Mutating a nanobody against an HU domain-containing protein

This site on an HU domain-containing protein posed a mixed chemical problem. Its helices and loops set several glutamates beside methionine, proline and aromatic side chains, so a binder had to cover nonpolar surface without leaving carboxylates short of partners. The structures and binding effects described here were all computed, and would need confirming by experiment.

Target sequence: MATIRETILEYPSIEDMESFLDKVVFVKRGINPEAECTTENMKQVGLCVADTYAMLVNSQDFSENKLSITHPRSFYVQTAKQLYIENGEPEKAGKLGKRIIIKGKAGNRW

Starting nanobody: ELQLVESGGGLVQAGGSLTVSCAASGFTFSNYPMGWSRQAPGKERELVAYITIRGRTIYEDTVKGRFTISRDNAKNTLYLQMNSLKPEDTAMYYCARHGNYTRSPDYWGQGTQVTVSG

Structure prediction before any mutation:
């Protein structure tokens, strides 16, 4: 038996983001992380991880956060996109990691 | 080449037990989460049991306590032990390799039929 928290923690670099999970993601999504993970609520695991990776990759300090990062930025972007798409929130995948180059402006803002 | 071959399906009486197996080849079995899905006639394929790389197990609510997913990484084999079988468990049972860090299967076996009479 696995809890939602235990299942989320199998994803790379999540363990350093537990405060963000607890204070933002679980609250926003109304999730009890100590509940048993089932095939019914497993989509919520994917969405929680996607939210966390979206925050991580949009941080200006991503490269400075090296000790918790075990994969390139593209891994976290693509994983979050796939998780959003497969779990029913494809609009969030479309916005993630976009860099809009407008004269005098660049980079991700989140 | 990547292969998933299910076996062990058959006809069983309600209340009975059956174990289905999935022999995997062509990839590093221990590096992937694995699952069993089933499809009854006229219904969509549904995930009934899932096992992570670290061996954590996740079940669909109606099979929890009756079904046990397990893996033997030394034999490249996935198992589903099914106890207290019911007519509604009748379905084609598919072994699936799931993508790392996604819920989606990236490869399916051909399936093995489980039929529960009574």
């Amino acid at each position: 038996m696995a809890t939602i928290r235990e299942t989320i923690l199998e994803y790379p670099s999540i363990e350093d983001m537990e405060s963000f999970l607890d204070k933002v993601v679980f609250v926003k999504r109304g999730i009890n992380p100590e509940a048993e993970c089932t095939t019914e609520n497993m989509k919520q695991v994917g969405l929680c991880v996607a939210d966390t990776y979206a925050m991580l990759v949009n941080s200006q300090d991503f490269s400075e956060n090296k000790l918790s990062i075990t994969h390139p930025r593209s891994f976290y972007v693509q994983t979050a996109k796939q998780l959003y798409i497969e779990n029913g929130e494809p609009e969030k995948a479309g916005k993630l990691g976009k860099r809009i180059i407008i004269k005098g402006k660049a980079g991700n803002r989140w | 080449e990547l292969q998933l071959v299910e076996s062990g399906g058959g006809l069983v009486q309600a209340g009975g037990s059956l174990t289905v197996s999935c022999a995997a080849s062509g990839f590093t079995f221990s590096n992937y989460p694995m699952g069993w899905s089933r499809q009854a006639p006229g219904k969509e394929r549904e995930l009934v049991a899932y096992i992570t790389i670290r061996g954590r197990t996740i079940y669909e609510d109606t099979v929890k306590g009756r079904f046990t997913i397990s893996r033997d990484n030394a034999k490249n084999t996935l198992y589903l032990q099914m106890n207290s079988l019911k007519p509604e468990d009748t379905a084609m049972y598919y072994c699936a390799r799931h993508g790392n860090y996604t819920r989606s299967p990236d490869y399916w076996g051909q399936g093995t039929q489980v039929t529960v009479s009574g």

Numbering ran sequentially along each chain, with no antibody scheme. In the starting model, the binder's CDR2 reached from target Glu6 and Glu10 to Thr39 and Met42, while CDR3 spanned target Tyr11, Phe75 and Glu86. At each step a script mutated the incumbent, the best binder so far.

1. Thr52→Asn + Ile58→Leu + Arg103→Met changed both loops. Thr52 had hydrogen-bonded to target Glu10, Ile58 had covered target Cys37, Thr38, Thr39 and Met42, and Arg103 had lain against Met42 while bonding to target Glu86 and Asn87. The variant scored far below the start. It could not be placed reliably, so its contacts offered no explanation.

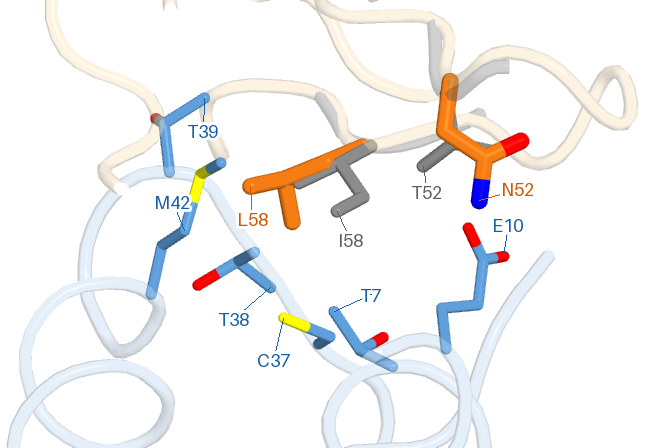
Ile58→Leu and Thr52→Asn laid onto the earlier pose near target Glu10, Thr39 and Met42, with old side chains gray, new ones orange and target residues blue. Each close-up shows one of several predicted models, with close polar atoms joined by dashes; only those that persist from model to model count as bonds in the text.

2. In Arg54→Lys + Tyr101→Phe + Arg103→Leu, Arg54 had rested on target Glu10, Tyr101 on target Tyr11, Pro12 and Phe75, and Arg103 had engaged target Met42, Glu86 and Asn87. Predicted affinity rose, making this the incumbent. Lys54 and Phe101 kept the same partners. Leu103 retained Met42 and its backbone bond to Glu86, giving up arginine's side-chain hydrogen bonds. Leucine plausibly suited the nonpolar methionine better, though no mutation could take sole credit.

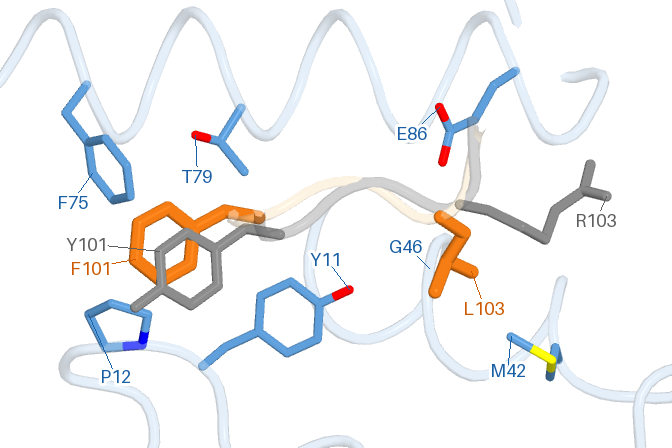
Tyr101→Phe and Arg103→Leu beside target Tyr11, Pro12, Met42, Phe75 and Glu86.

3. Thr57→Leu + Phe101→Tyr replaced a threonine hydrogen-bonded to the backbone of target Met1 and a ring lying on target Tyr11, Pro12 and Phe75. The pair scored above the incumbent and was carried forward. Leu57 only grazed target Ala2, and the restored tyrosine had the same neighbours as phenylalanine, leaving the gain unexplained by contacts.

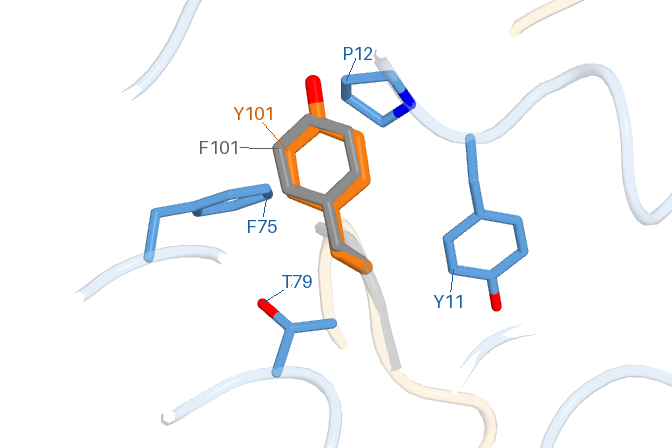
Phe101→Tyr among target Tyr11, Pro12, Phe75 and Thr79.

4. Next came Lys54→Arg + Leu103→Arg + Ser104→Asn. Lys54 had touched target Glu10 and Leu103 target Met42, while Leu103 and Ser104 both hydrogen-bonded to target Glu86. Predicted affinity fell sharply. Arg54 stayed on Glu10, Arg103 met target Met42 and Lys43, and Asn104 bonded to Glu86, but both backbone bonds to that glutamate vanished. Their loss, with a positive charge placed beside Lys43, probably contributed.

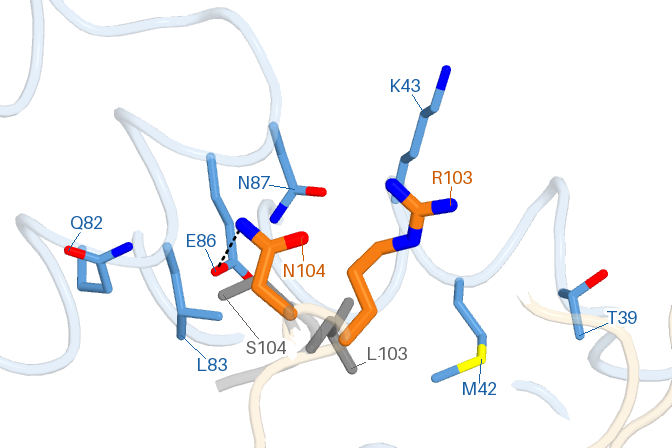
Leu103→Arg and Ser104→Asn near target Met42, Lys43, Glu86 and Asn87.

5. His98→Phe + Leu103→Ile altered a histidine with no persistent target contact and the leucine on target Met42 and Glu86. This design was inferior by the score. Phe98 found no steady partner either, while Ile103 kept leucine's contacts and added target Lys43 and Asn87. The contacts did not explain the drop; β-branching or the new ring may have disturbed CDR3.

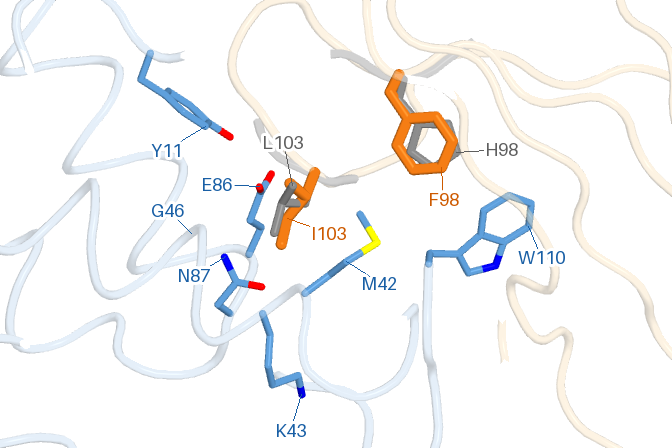
Leu103→Ile and His98→Phe with target Met42, Lys43, Glu86 and Asn87, the old binder laid onto the new pose.

6. Before Leu57→Thr + Leu103→Phe, the first leucine had brushed target Ala2 and the second had engaged target Met42 and Glu86. Predicted affinity was lower afterwards. Thr57 skimmed target Met1 and Ala2, and Phe103 additionally reached target Val45. At target Thr39, binder Glu60 gained packing but binder Leu47 lost a backbone hydrogen bond, perhaps because the binder sat differently.

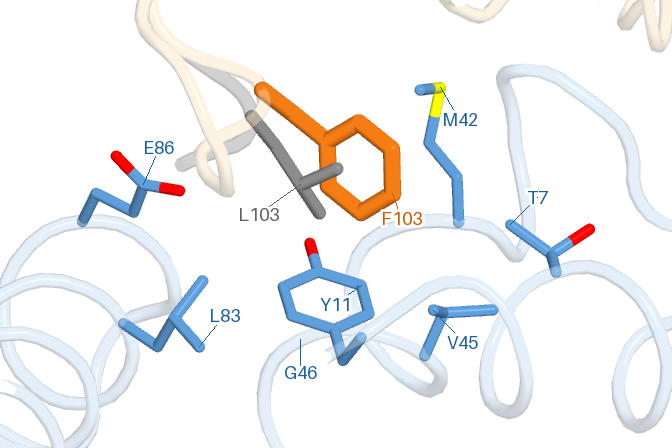
Leu103→Phe beside target Met42, Val45 and Glu86.

7. Tyr101→Asp + Thr102→Asn + Leu103→Ile rewrote a CDR3 stretch in which the tyrosine had covered target Tyr11, Pro12 and Phe75, the threonine Gln82, and the leucine Met42. It scored far below the incumbent. Asp101 kept only Phe75, Asn102 made merely glancing contacts, and Ile103 preserved leucine's. Trading a ring for a carboxylate on a nonpolar patch near glutamates was a likely cost.

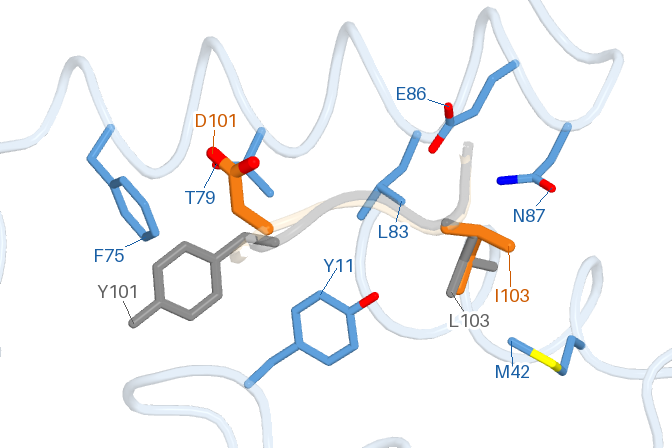
Leu103→Ile and Tyr101→Asp with target Tyr11, Met42, Phe75 and Glu86.

8. Gly99→Tyr + Tyr101→Phe + Leu103→Arg involved a glycine without a steady partner, the tyrosine on the target's Pro12 patch, and the leucine on target Met42 and Glu86. Predicted affinity fell steeply. The pose shifted: Tyr99 met target Gln82, Phe101 moved onto target Thr7, Tyr11, Cys37, Met42 and Val45, and Arg103 bonded to the backbone of target Thr39. Losing glycine's flexibility or leucine's packing may have rearranged the loop.

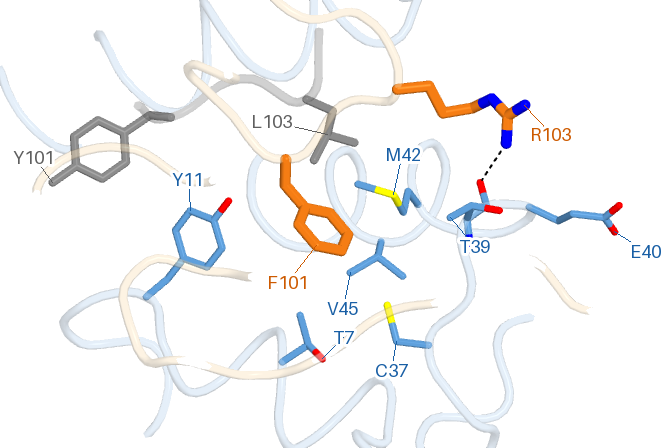
Tyr101→Phe and Leu103→Arg near target Tyr11, Thr39, Met42 and Val45, the old binder laid onto the new pose.

9. Arg56→Pro + Leu57→Phe changed CDR2 neighbours. Arg56 had touched target Ala2 and formed salt bridges with target Glu6 and Glu10; Leu57 had only brushed Ala2. By the score, the variant was greatly inferior. Both new residues made faint contacts, the salt bridges disappeared, and binder Leu47 lost its bond to target Thr39. A new backbone bond from binder Lys54 to Glu10 apparently could not offset the missing charge and proline's constraint.

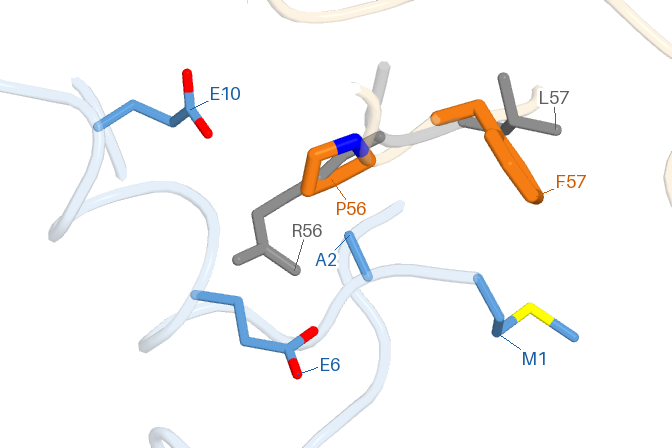
Arg56→Pro and Leu57→Phe with target Met1, Ala2, Glu6 and Glu10.

10. Tyr101→Phe + Ser104→Asn took the hydroxyl from the ring on target Tyr11, Pro12 and Phe75, and replaced a serine bonded to target Glu86 through both backbone and side chain. Predicted affinity fell. Phe101 kept its partners, and Asn104 lay against Glu86 with only the backbone bond. Serine's short hydroxyl probably fitted that carboxylate better, although the ring mutation may have contributed.

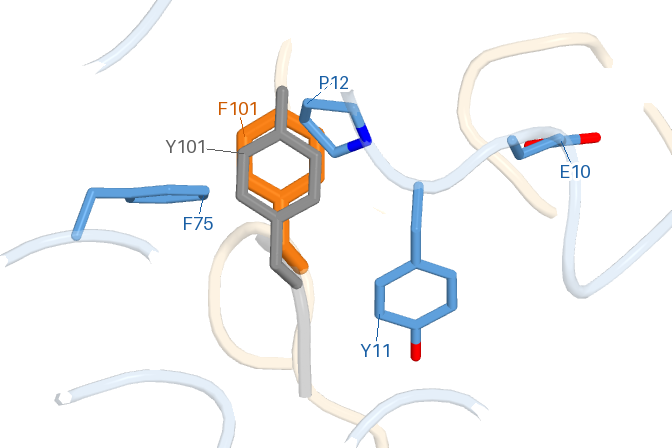
Tyr101→Phe beside target Glu10, Tyr11, Pro12 and Phe75, the old binder laid onto the new pose.

11. Tyr50→Lys + Lys54→Val + Tyr101→Leu exchanged residues that had rested, respectively, on target Met42, Glu10 and the patch around Pro12. The result scored far below the incumbent, and no dependable pose emerged. Removing aromatic surface and putting a charge near methionine were plausible costs, but remained conjecture.

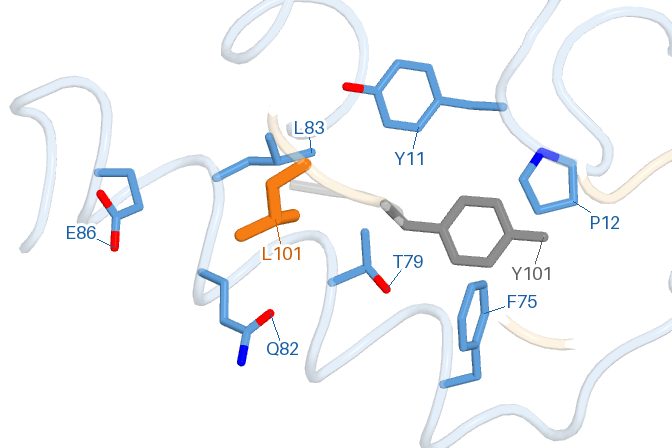
Tyr101→Leu with target Tyr11, Pro12, Phe75 and Thr79.

12. In Leu57→Thr + Tyr101→Phe + Ser104→Pro, the outgoing residues had grazed target Ala2, covered the target's Pro12 patch and bonded to target Glu86, respectively. Predicted affinity was much lower. Thr57 still grazed Ala2, but Phe101 retained only target Tyr11, and neither Pro104 nor binder Leu103 hydrogen-bonded to Glu86. Proline, lacking both a backbone NH and a hydroxyl, probably undid that anchor.

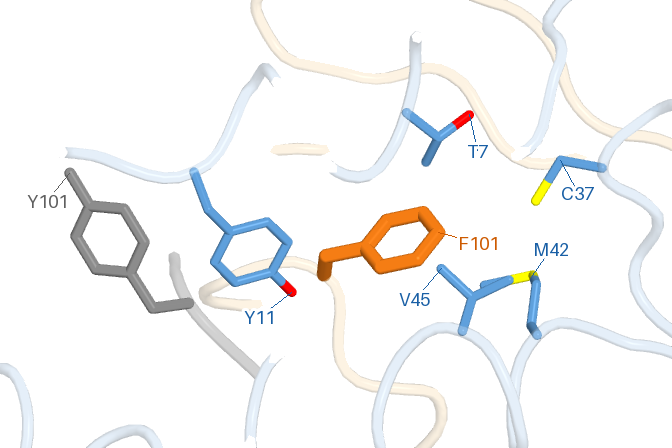
Tyr101→Phe near target Thr7, Tyr11, Cys37, Met42 and Val45, the old binder laid onto the new pose.

13. Lys54→Arg + Tyr101→Phe + Leu103→Arg revisited the lysine on target Glu10, the ring on the target's Pro12 patch and the leucine on target Met42 and Glu86. The score placed it far below the incumbent. Arg54 stayed on Glu10, Phe101 lost target Tyr11, and Arg103 moved onto Tyr11, abandoning both of leucine's partners. Arginine seemed a poor substitute for compact nonpolar packing there.

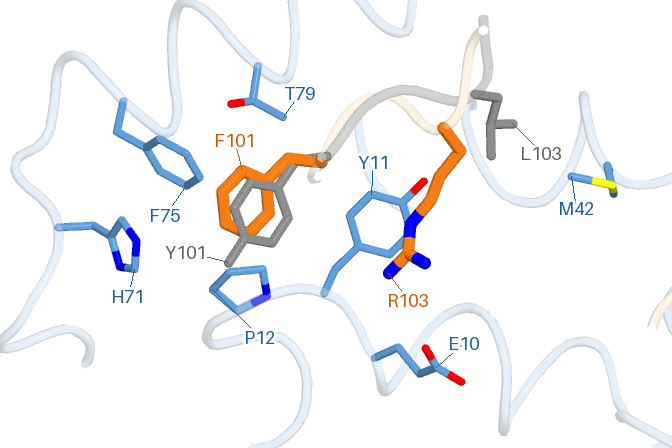
Leu103→Arg and Tyr101→Phe among target Tyr11, Pro12, Met42 and Phe75.

14. Lys54→Arg + Tyr59→Asn changed the lysine against target Glu10 and a tyrosine whose backbone bonded to that of target Thr39. Predicted affinity was lower. Both interactions survived, and binder Glu60 gained packing on Thr39, so the contacts gave no clear reason. The tyrosine ring might have supported the nanobody's own structure.

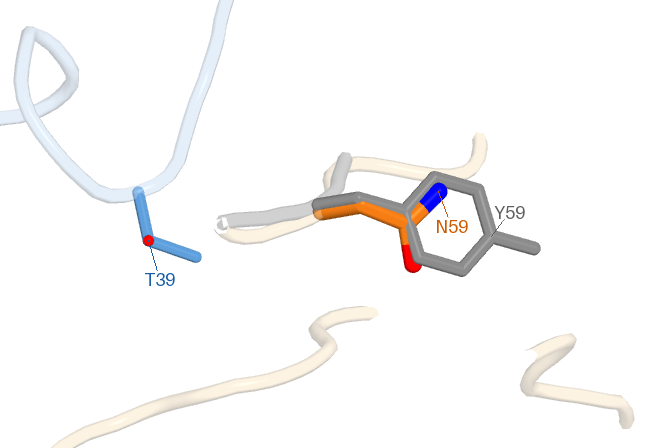
Tyr59→Asn beside target Thr39.

15. Ile53→Arg + Lys54→Arg added positive charge near target Glu10, which Ile53 had skimmed and Lys54 had leaned on. Predicted affinity was essentially unchanged, and the incumbent stayed. Arg53 remained peripheral, Arg54 added a backbone bond to Glu10, and binder Arg56 lost its packing there. Neither new arginine formed a salt bridge, which may explain why the extra charge bought nothing.

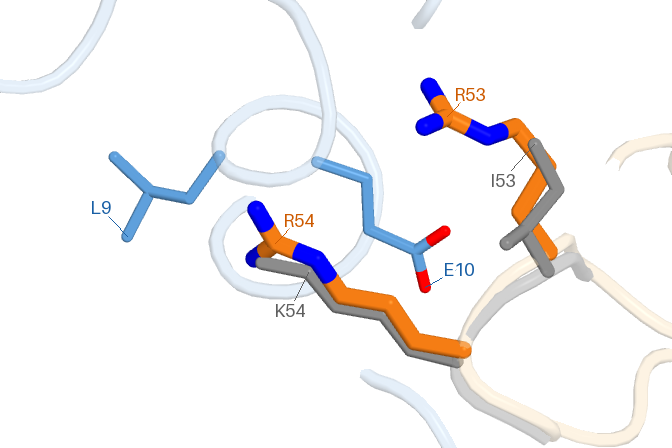
Lys54→Arg and Ile53→Arg near target Leu9 and Glu10, the old binder laid onto the new pose.

16. Ile53→Arg + Tyr59→His + Leu103→Asp followed. Ile53 had brushed target Glu10, Tyr59 had bonded to the backbone of target Thr39, and Leu103 had engaged target Met42 and Glu86. The design was far inferior by the score. Arg53 and His59 preserved the old contacts, while Asp103 kept the Glu86 bond, added one to target Asn87 and left Met42. Lost nonpolar packing and an acid near Glu86 probably outweighed the new bond.

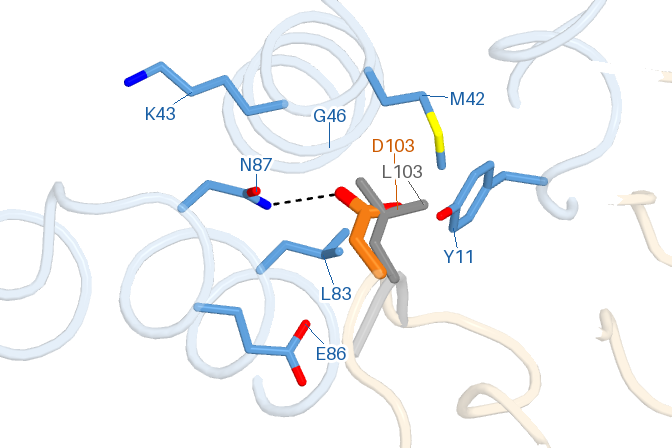
Leu103→Asp with target Met42, Lys43, Glu86 and Asn87.

17. Thr52→His + Tyr59→Gln + Thr102→Ile replaced the hydrogen-bonding partners of target Glu10 and Thr39, along with the threonine against target Gln82. Predicted affinity fell a long way. The binder's placement was too uncertain to read; histidine may have been too bulky for threonine's place beside Glu10.

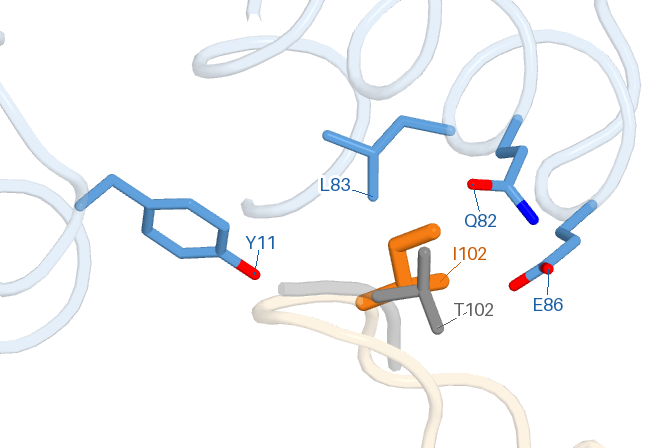
Thr102→Ile near target Tyr11, Gln82, Leu83 and Glu86.

18. Ahead of Thr52→Asn + Lys54→Thr + Tyr101→Trp, the threonine and lysine had contacted target Glu10, and the tyrosine target Tyr11, Pro12 and Phe75. This combination scored far below the incumbent and yielded no trustworthy pose. Every replacement of binder Thr52 had ended that way, suggesting a need for its small hydroxyl side chain, though other mutations always came with it.

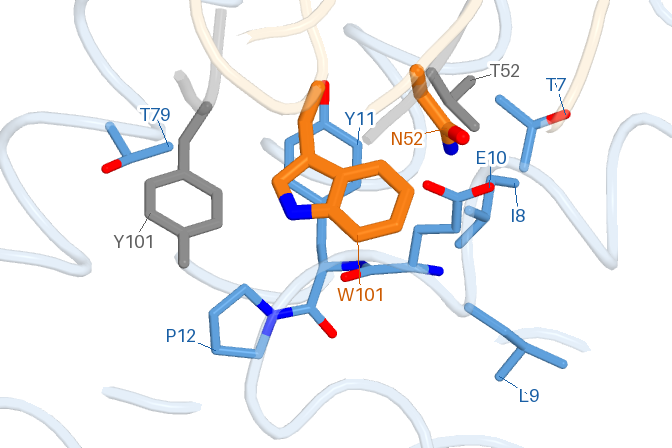
Tyr101→Trp and Thr52→Asn laid onto the earlier pose beside target Glu10, Tyr11 and Pro12.

19. Arg56→Tyr + Leu103→Tyr put rings in place of the arginine salt-bridged to target Glu6 and Glu10 and the leucine on target Met42. Predicted affinity fell. Tyr56 still covered target Ala2, Glu6 and Glu10 without salt bridges, Tyr103 added target Val45, and binder Leu47 lost its bond to target Thr39. Lost charge pairing was a likely cost, perhaps cushioned by packing that proline at position 56 had lacked.

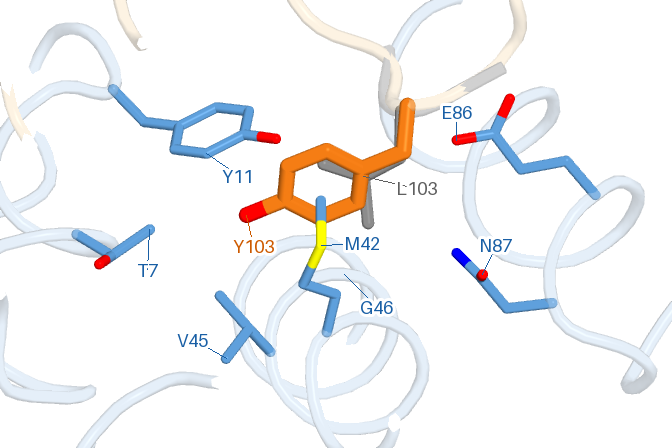
Leu103→Tyr beside target Tyr11, Met42, Val45 and Glu86.

The best design was the one from step 3, differing from the start by Arg54→Lys + Thr57→Leu + Arg103→Leu. Its predicted affinity was far higher than the starting nanobody's, and its interface was modelled with confidence.

Final nanobody: ELQLVESGGGLVQAGGSLTVSCAASGFTFSNYPMGWSRQAPGKERELVAYITIKGRLIYEDTVKGRFTISRDNAKNTLYLQMNSLKPEDTAMYYCARHGNYTLSPDYWGQGTQVTVSG

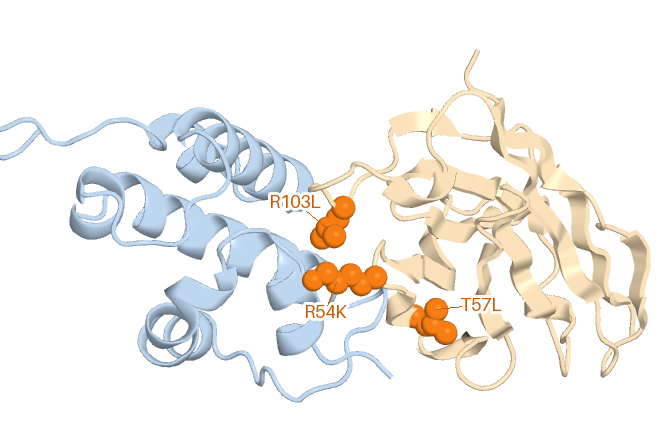
The final complex, with the target pale blue, the binder pale orange and the side chains that differ from the start as orange spheres.

In CDR2, the predictions favored well-placed partners for the acidic helix: binder Arg56 bridging target Glu6 and Glu10, and the small Thr52 hydrogen-bonding to Glu10. Binder position 54 seemed to tolerate lysine or arginine, and Leu57 accompanied a gain without an evident contact to explain it. Binder Leu47, Tyr50 and Ile58 supplied nonpolar cover for target Met42, the backbones of binder Leu47, Tyr59 and Glu60 held target Thr39, and binder Lys64 paired with target Glu36. Most of those roles rested on the modelled contacts alone.

In CDR3, they favored an aromatic ring at 101, probably tyrosine, over target Tyr11, Pro12 and Phe75, with Thr102 against target Gln82, leucine at 103 on target Met42, and serine at 104 offering backbone and hydroxyl to target Glu86. Since mutations always came in groups, each preference was an inference. The predictions argued against charge at binder 101 or 103, proline at 56 or 104, asparagine at 104 and replacement of Thr52. Even isoleucine or an aromatic ring at 103, which could reach more of the target, appeared only in designs that scored below the leucine-bearing incumbent.